# Side-chain edits to a minibinder against an Alistipes DUF1573 protein

The starting design was an 88-residue minibinder that set five strands and a helix against a DUF1573 domain-containing protein from Alistipes.

Target: MKMDFKRIVILSAVVAAVAACGRSSKAPDTTGAEASFAPSMTIALSDSLLHAGQTTDTIDMGRIRAGEIVRRDLLIRNAGSKPFVILSVRTSCGCTTVDFAKEPVMPGKEVPFSFEFDSKGFNGYQLKHITISTSAAAQPFTLVAAGEVIPAQ

Starting binder: DIEIEVLEEEEGEDYYFYRLNAYRIRGGRRIRRIELYIWYFPDEDDPNNYLYFVQYKIDGEWYFVEFSASEEEGERYILRLIRRKLRQ

Here is the predicted structure of the unmutated complex.
Amino acid sequence: MKMDFKRIVILSAVVAAVAACGRSSKAPDTTGAEASFAPSMTIALSDSLLHAGQTTDTIDMGRIRAGEIVRRDLLIRNAGSKPFVILSVRTSCGCTTVDFAKEPVMPGKEVPFSFEFDSKGFNGYQLKHITISTSAAAQPFTLVAAGEVIPAQ
Amino acid sequence: DIEIEVLEEEEGEDYYFYRLNAYRIRGGRRIRRIELYIWYFPDEDDPNNYLYFVQYKIDGEWYFVEFSASEEEGERYILRLIRRKLRQ
Repeated sequence: MKMDFKRIVILSAVVAAVAACGRSSKAPDTTGAEASFAPSMTIALSDSLLHAGQTTDTIDMGRIRAGEIVRRDLLIRNAGSKPFVILSVRTSCGCTTVDFAKEPVMPGKEVPFSFEFDSKGFNGYQLKHITISTSAAAQPFTLVAAGEVIPAQ
Repeated sequence: DIEIEVLEEEEGEDYYFYRLNAYRIRGGRRIRRIELYIWYFPDEDDPNNYLYFVQYKIDGEWYFVEFSASEEEGERYILRLIRRKLRQ
């Protein structure tokens, strides 16, 4: 049964800001010019790993020409026994951005997780930390992405 | 007075979801807002209940609470949470 919050809404429905003609929920999800999600790796999170807060999995960014933006698509799989939600993600520098699923991850299920690294202004070996807070434990866990920035041409 | 605005609702494969704004009203004006993301799904440890995951933002800060309740009690809990937080 669904929770019925509509009975308690005072109906400032005027705020139904979707007064756009037709269904504004058709936000252009089909503009299609973006790179599609193509996961190359699955990070399996067991109960013990979620509580320990450390993983040995390293995401390989490869060799990166300076100025390139590297994107890596992953799947996060709940290999534990209980549902969890990803609450927040922190990166070791502003050069890294993350896109992650907001819904609960049920045992045995996978959700998308993507990050980008902007190599502008970097040289040599790079090691980036991605720290993930979940509902499963008070301590976050950390992924490591590694690669080498080489000179542009 | 308290006003609740349903921004989004969804029945996913494994959960029910609501996204809400809740406002404190004074003199006909909205004077404080809390934004809530609410997921709930059957509680495997207590089959008569749902497990609720509630993430909410007030005064620029995010908080999280998890609890097990019947659907009616879950709704009451969330409404009490909203009232309490909007009064602070």

The binder gripped two regions. Its Tyr18, Leu20, Tyr40, Tyr52 and Glu71 gathered around the target's N-terminal segment, chiefly Met3 and Phe5. Its Trp39, Phe41, Phe53 and Phe64 covered a patch formed by the target's Pro83 to Leu87 and Lys102 to Met106 stretches. All structures here were computed, and every binding outcome was judged from those models rather than measured.

## 1. Alanine in place of Trp39

Alanine in place of the binder's Trp39 appeared beneficial to predicted binding. On strand 3, the tryptophan had lain against target Lys102, Glu103 and Pro104, whereas alanine touched only Pro104. The binder shifted, and its Phe17 took over the contacts with Lys102 and Glu103, so removing the bulky indole may have allowed a better seating. This variant became the baseline, the best design so far.

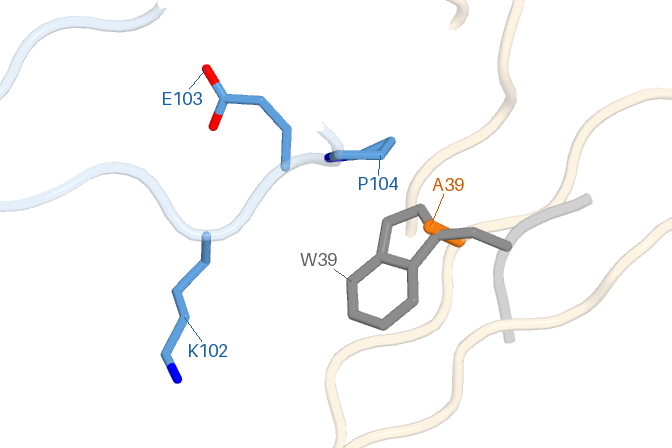
Alanine (orange) in place of binder Trp39 (gray), with target Lys102, Glu103 and Pro104 in blue. Only one of the repeated predictions is pictured each time, with dashes for its possible hydrogen bonds; the text counts only contacts that most of the models share.

## 2. Arginine in place of Phe17

Arginine in place of the binder's Phe17 left the modelled hold far looser than the baseline's. The strand 2 ring had rested on target Lys102 and Glu103, and without it no reliable pose emerged. Arginine could in principle pair with Glu103, but it probably substituted poorly for a flat hydrophobic face beside the positive Lys102.

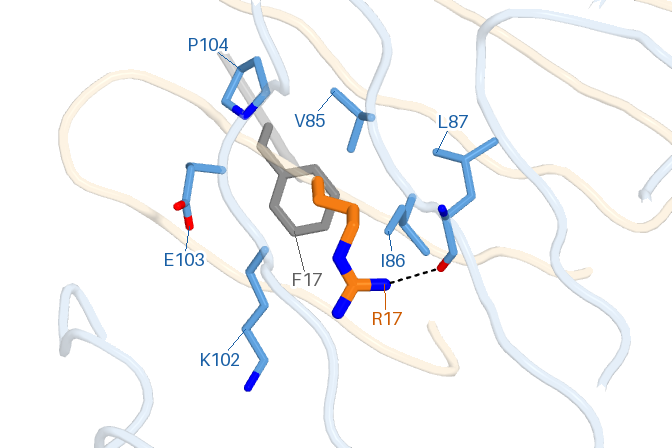
Arginine in place of binder Phe17, with target Val85 to Leu87 and Lys102 to Pro104.

## 3. Leucine in place of Phe17

The mutant with leucine in place of binder Phe17 was classed as reducing predicted affinity. Leucine met target Met106 instead of Lys102 and Glu103, and the shifted binder lost the salt bridge from its Glu13 to target Lys109. Hydrophobicity alone seemed insufficient, and phenylalanine stayed.

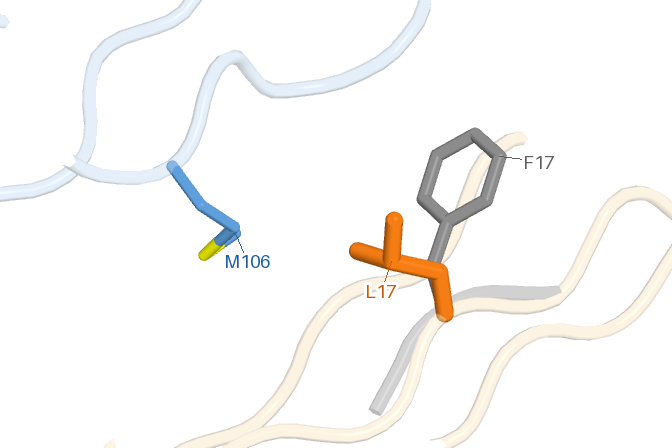
Leucine in place of binder Phe17 near target Met106, with the old binder laid onto the new pose.

## 4. Valine in place of Glu3

The binder with valine in place of Glu3 was predicted to be comparable to the baseline. Neither side chain made a lasting target contact from this strand 1 position, which probably explains the indifference despite a shift in pose. The edit was not kept.

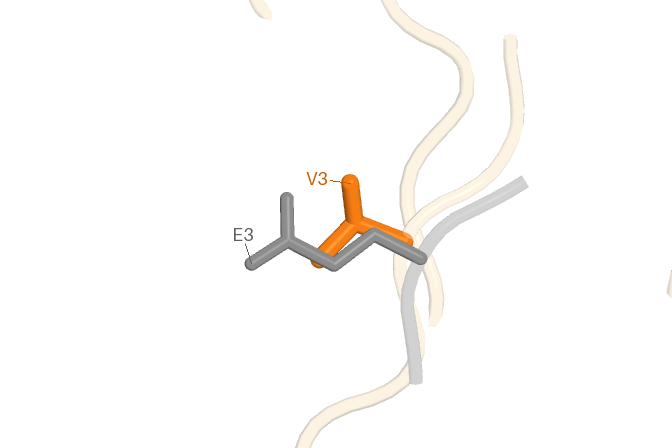
Valine in place of binder Glu3, with the old binder laid onto the new pose and no target residue close enough to draw.

## 5. Leucine in place of Tyr40

With leucine in place of the binder's Tyr40, the computed verdict was a large impairment. From strand 3, tyrosine had both pressed against target Met3 and hydrogen-bonded to its backbone. Leucine preserved the packing but had no hydroxyl to offer, and the pose moved. The bond likely helped pin the target's N-terminal segment.

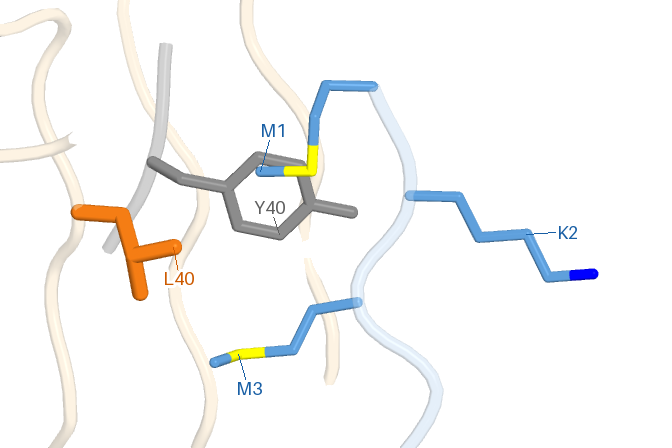
Leucine in place of binder Tyr40, with target Met1, Lys2 and Met3.

## 6. Glutamate in place of Tyr52

Glutamate in place of the binder's Tyr52 appeared severely detrimental to predicted binding. This strand 4 ring had also leaned on target Met3, and the variant could not be placed with confidence. A carboxylate is presumably a poor neighbour for the greasy methionine side chain.

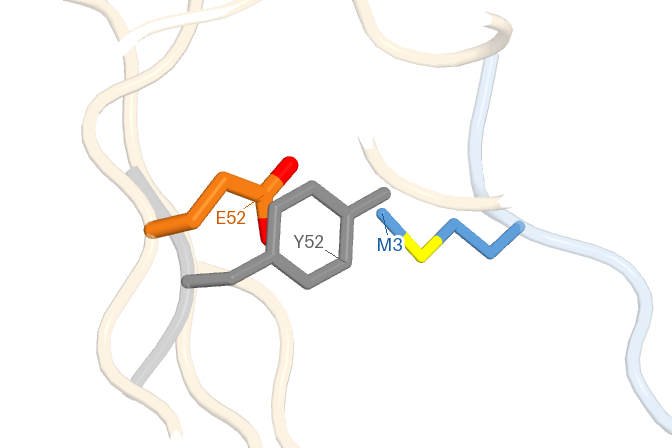
Glutamate in place of binder Tyr52, with target Met3.

## 7. Isoleucine in place of Ala39

Isoleucine in place of the binder's Ala39 made the predicted grip much looser. Alanine had sat against target Pro104, while isoleucine yielded no trustworthy complex. Size alone cannot be the reason, since the larger tryptophan had docked in the starting design. Branching close to the backbone may be what fitted badly. Alanine remained.

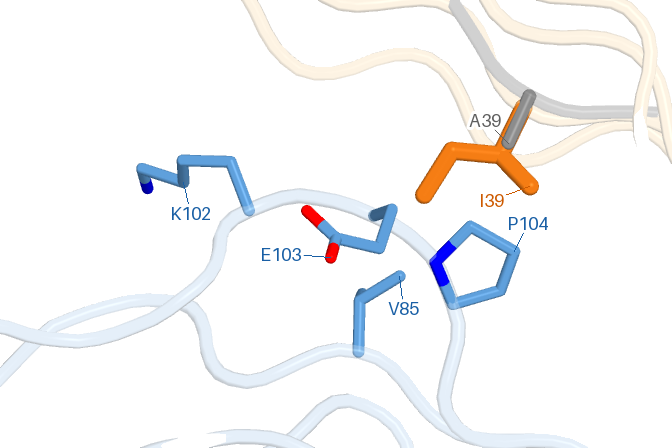
Isoleucine in place of binder Ala39, laid onto the earlier pose, with target Val85 and Lys102 to Pro104.

## 8. Glutamate in place of Gln55

Glutamate in place of the binder's Gln55 was classed as sharply reducing computed affinity. On strand 4, glutamine had touched target Leu87 and hydrogen-bonded to Lys102. One might expect glutamate to form a salt bridge with that lysine, yet the docking became uncertain. Losing the amide's hydrogen-bond donor, or putting a charge beside Leu87, may have cost too much.

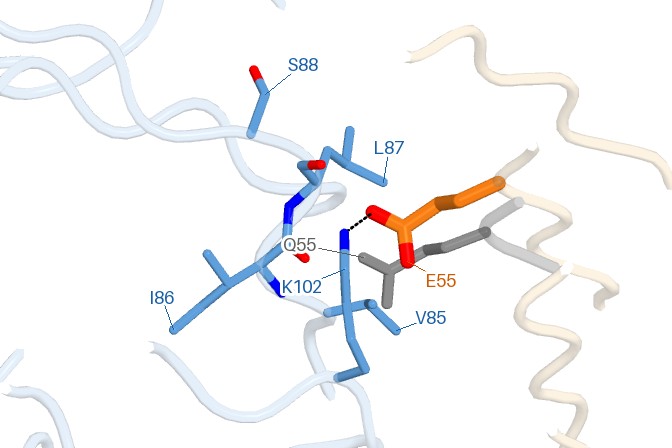
Glutamate in place of binder Gln55, with target Val85 to Ser88 and Lys102.

## 9. Phenylalanine in place of Glu71

With phenylalanine in place of its Glu71, the binder was a weaker predicted hit than the baseline. The helix glutamate had touched target Met1 and hydrogen-bonded to the Met3 backbone. Phenylalanine spread across Met1, Lys2 and Met3 in a shifted pose, but the added packing apparently did not repay the lost bond.

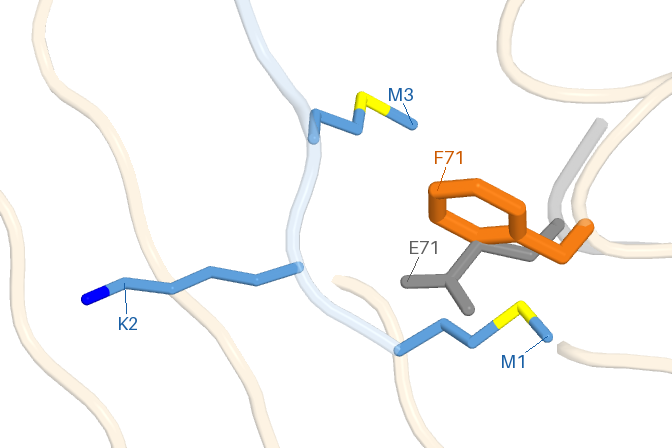
Phenylalanine in place of binder Glu71 near target Met1 to Met3, with the old binder laid onto the new pose.

## 10. Leucine in place of Gln55

When leucine was introduced in place of the binder's Gln55, the prediction was severe impairment. No dependable pose was found. Leucine might have suited target Leu87, but could not reproduce glutamine's hydrogen bond to Lys102, suggesting that the position needed polar chemistry as well as packing.

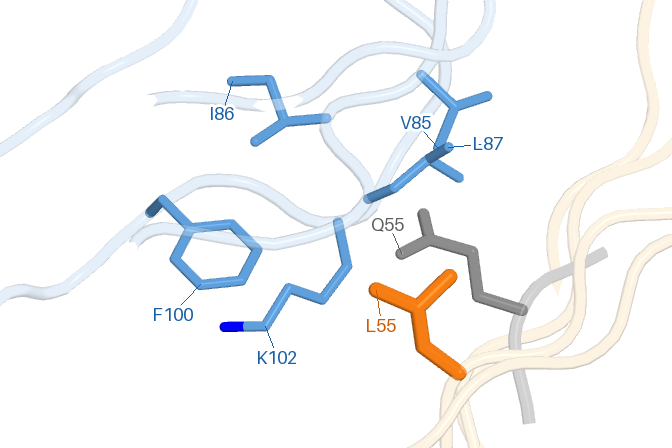
Leucine in place of binder Gln55, with target Val85 to Leu87, Phe100 and Lys102.

## 11. Lysine in place of Gly12

Lysine in place of the binder's Gly12 appeared highly beneficial to modelled binding. Neither residue at this loop position touched the target consistently, but the pose changed. Binder Gln55 gained packing against target Val85 and a hydrogen bond to the Lys102 backbone, and binder Trp62 reached that same lysine. The salt bridge between binder Glu13 and target Lys109 was lost.

The effect was presumably indirect. Replacing glycine could restrict the loop, and a positive charge could temper its acidic surroundings, though the contacts do not settle the cause. This became the baseline, with Ala39 retained.

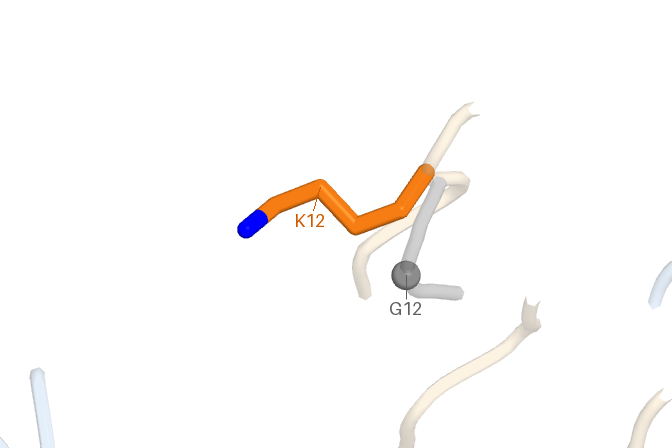
Lysine in place of binder Gly12, with no target residue near enough to draw.

## 12. Methionine in place of Tyr15

Methionine in place of the binder's Tyr15 loosened the predicted hold relative to the new baseline. The loop tyrosine had spanned target Glu103, Pro104 and Met106. Methionine reached only Pro104, and neighbouring binder Asp14 also let go of Met106. A slim, flexible chain seemed unable to cover this target loop as a ring did.

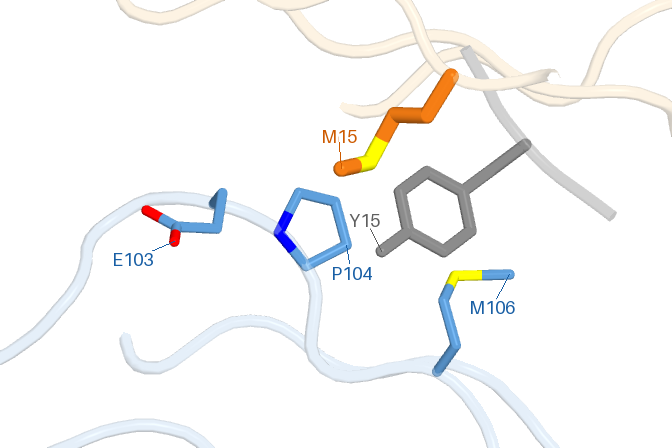
Methionine in place of binder Tyr15, with target Glu103, Pro104 and Met106.

## 13. Isoleucine in place of Phe64

The mutant carrying isoleucine in place of binder Phe64 ranked as greatly reducing predicted affinity. From strand 5, phenylalanine had contacted target Val85, Leu87 and Ser135, of which isoleucine kept only Leu87. Binder Phe53 also slid off target Pro83 and Phe84. The ring's reach probably helped seat the sheet across this hydrophobic patch.

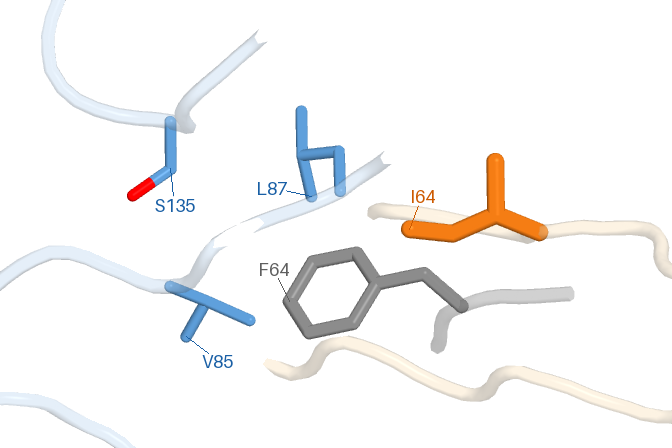
Isoleucine in place of binder Phe64, with target Val85, Leu87 and Ser135.

## 14. Phenylalanine in place of Tyr15

The binder with phenylalanine in place of Tyr15 was modelled as a hit comparable to the baseline. Contacts with target Glu103, Pro104 and Met106 all survived. Set beside the methionine result, this suggested that the ring mattered and the hydroxyl was dispensable. The baseline kept tyrosine.

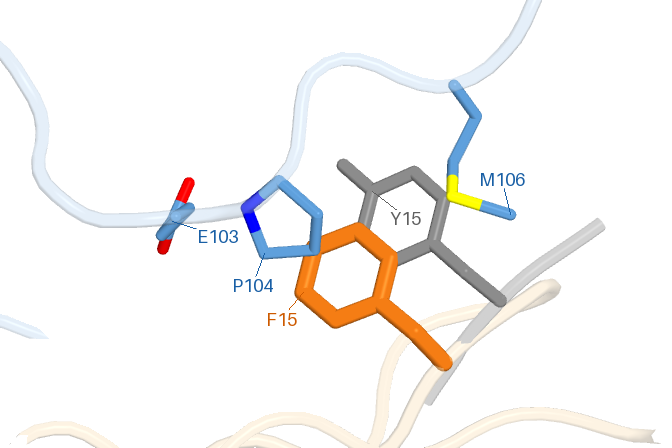
Phenylalanine in place of binder Tyr15, with target Glu103, Pro104 and Met106.

## 15. Aspartate in place of Gln55

With aspartate in place of the binder's Gln55, the verdict for predicted binding was heavy impairment. Glutamine by now lay against target Val85 and Leu87 and hydrogen-bonded to both the backbone and side chain of Lys102. The shorter, charged aspartate gave no credible pose. Together with glutamate and leucine, it pointed to a need for a neutral amide that can both donate and accept hydrogen bonds.

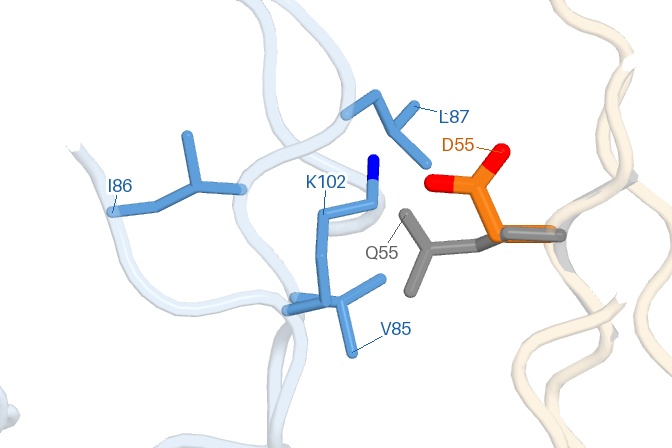
Aspartate in place of binder Gln55, laid onto the earlier pose, with target Val85 to Leu87 and Lys102.

## 16. Leucine in place of Ile4

Leucine in place of the binder's Ile4 appeared inconsequential for computed binding. In the baseline, this strand 1 isoleucine had no persistent target contact. Leucine reached target Phe5 as the pose shifted, but the contact brought no evident advantage, and the edit was not carried forward.

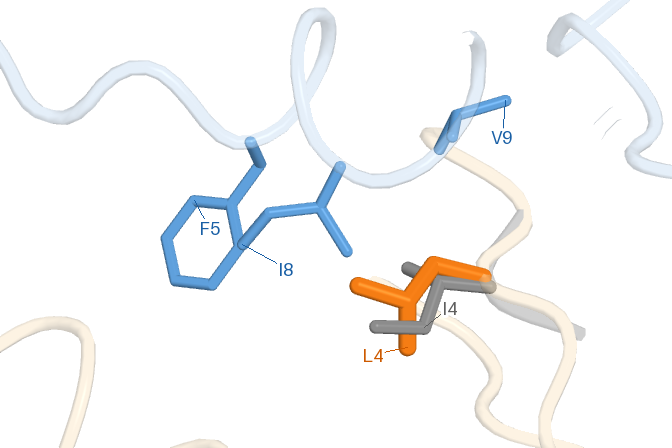
Leucine in place of binder Ile4 near target Phe5, Ile8 and Val9, with the old binder laid onto the new pose.

## What this target wants from a binder

The best design was that of round 11, with alanine in place of Trp39 and lysine in place of Gly12. It ranked far above the start in predicted binding, and its interface was modelled confidently.

Final binder: DIEIEVLEEEEKEDYYFYRLNAYRIRGGRRIRRIELYIAYFPDEDDPNNYLYFVQYKIDGEWYFVEFSASEEEGERYILRLIRRKLRQ

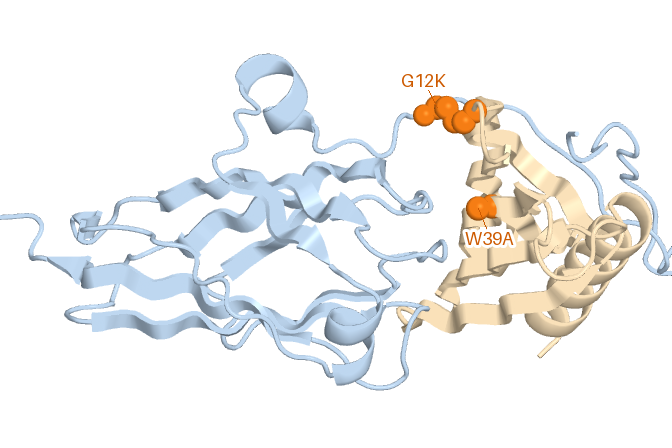
The whole final complex, with the target pale blue, the binder pale orange, and binder Lys12 and Ala39 as orange spheres.

At the target's N-terminus, the predictions favored packing combined with backbone hydrogen bonds. Binder Tyr18 and Tyr40 bonded to the backbone of target Met3, and binder Glu71 to that of Lys2, while binder Tyr18 and Leu20 covered target Phe5. Binder Tyr52 was better left aromatic than made acidic, although it was not among the final contacts.

On the other patch, the models favored binder rings: tyrosine or phenylalanine at 15 and phenylalanine at 17 over the target's Lys102 to Met106 loop, and phenylalanine at 64 over target Val85 and Leu87. Binder Phe41 and Phe53, never varied, completed that surface. Glutamine was preferred at binder position 55, alanine at 39 and, away from direct contact, lysine at 12. The predictions argued against trading interface rings for aliphatic or charged chains, putting isoleucine at 39 or an acid at 55, and exchanging the hydrogen bonds at 40, 55 or 71 for hydrophobic packing alone.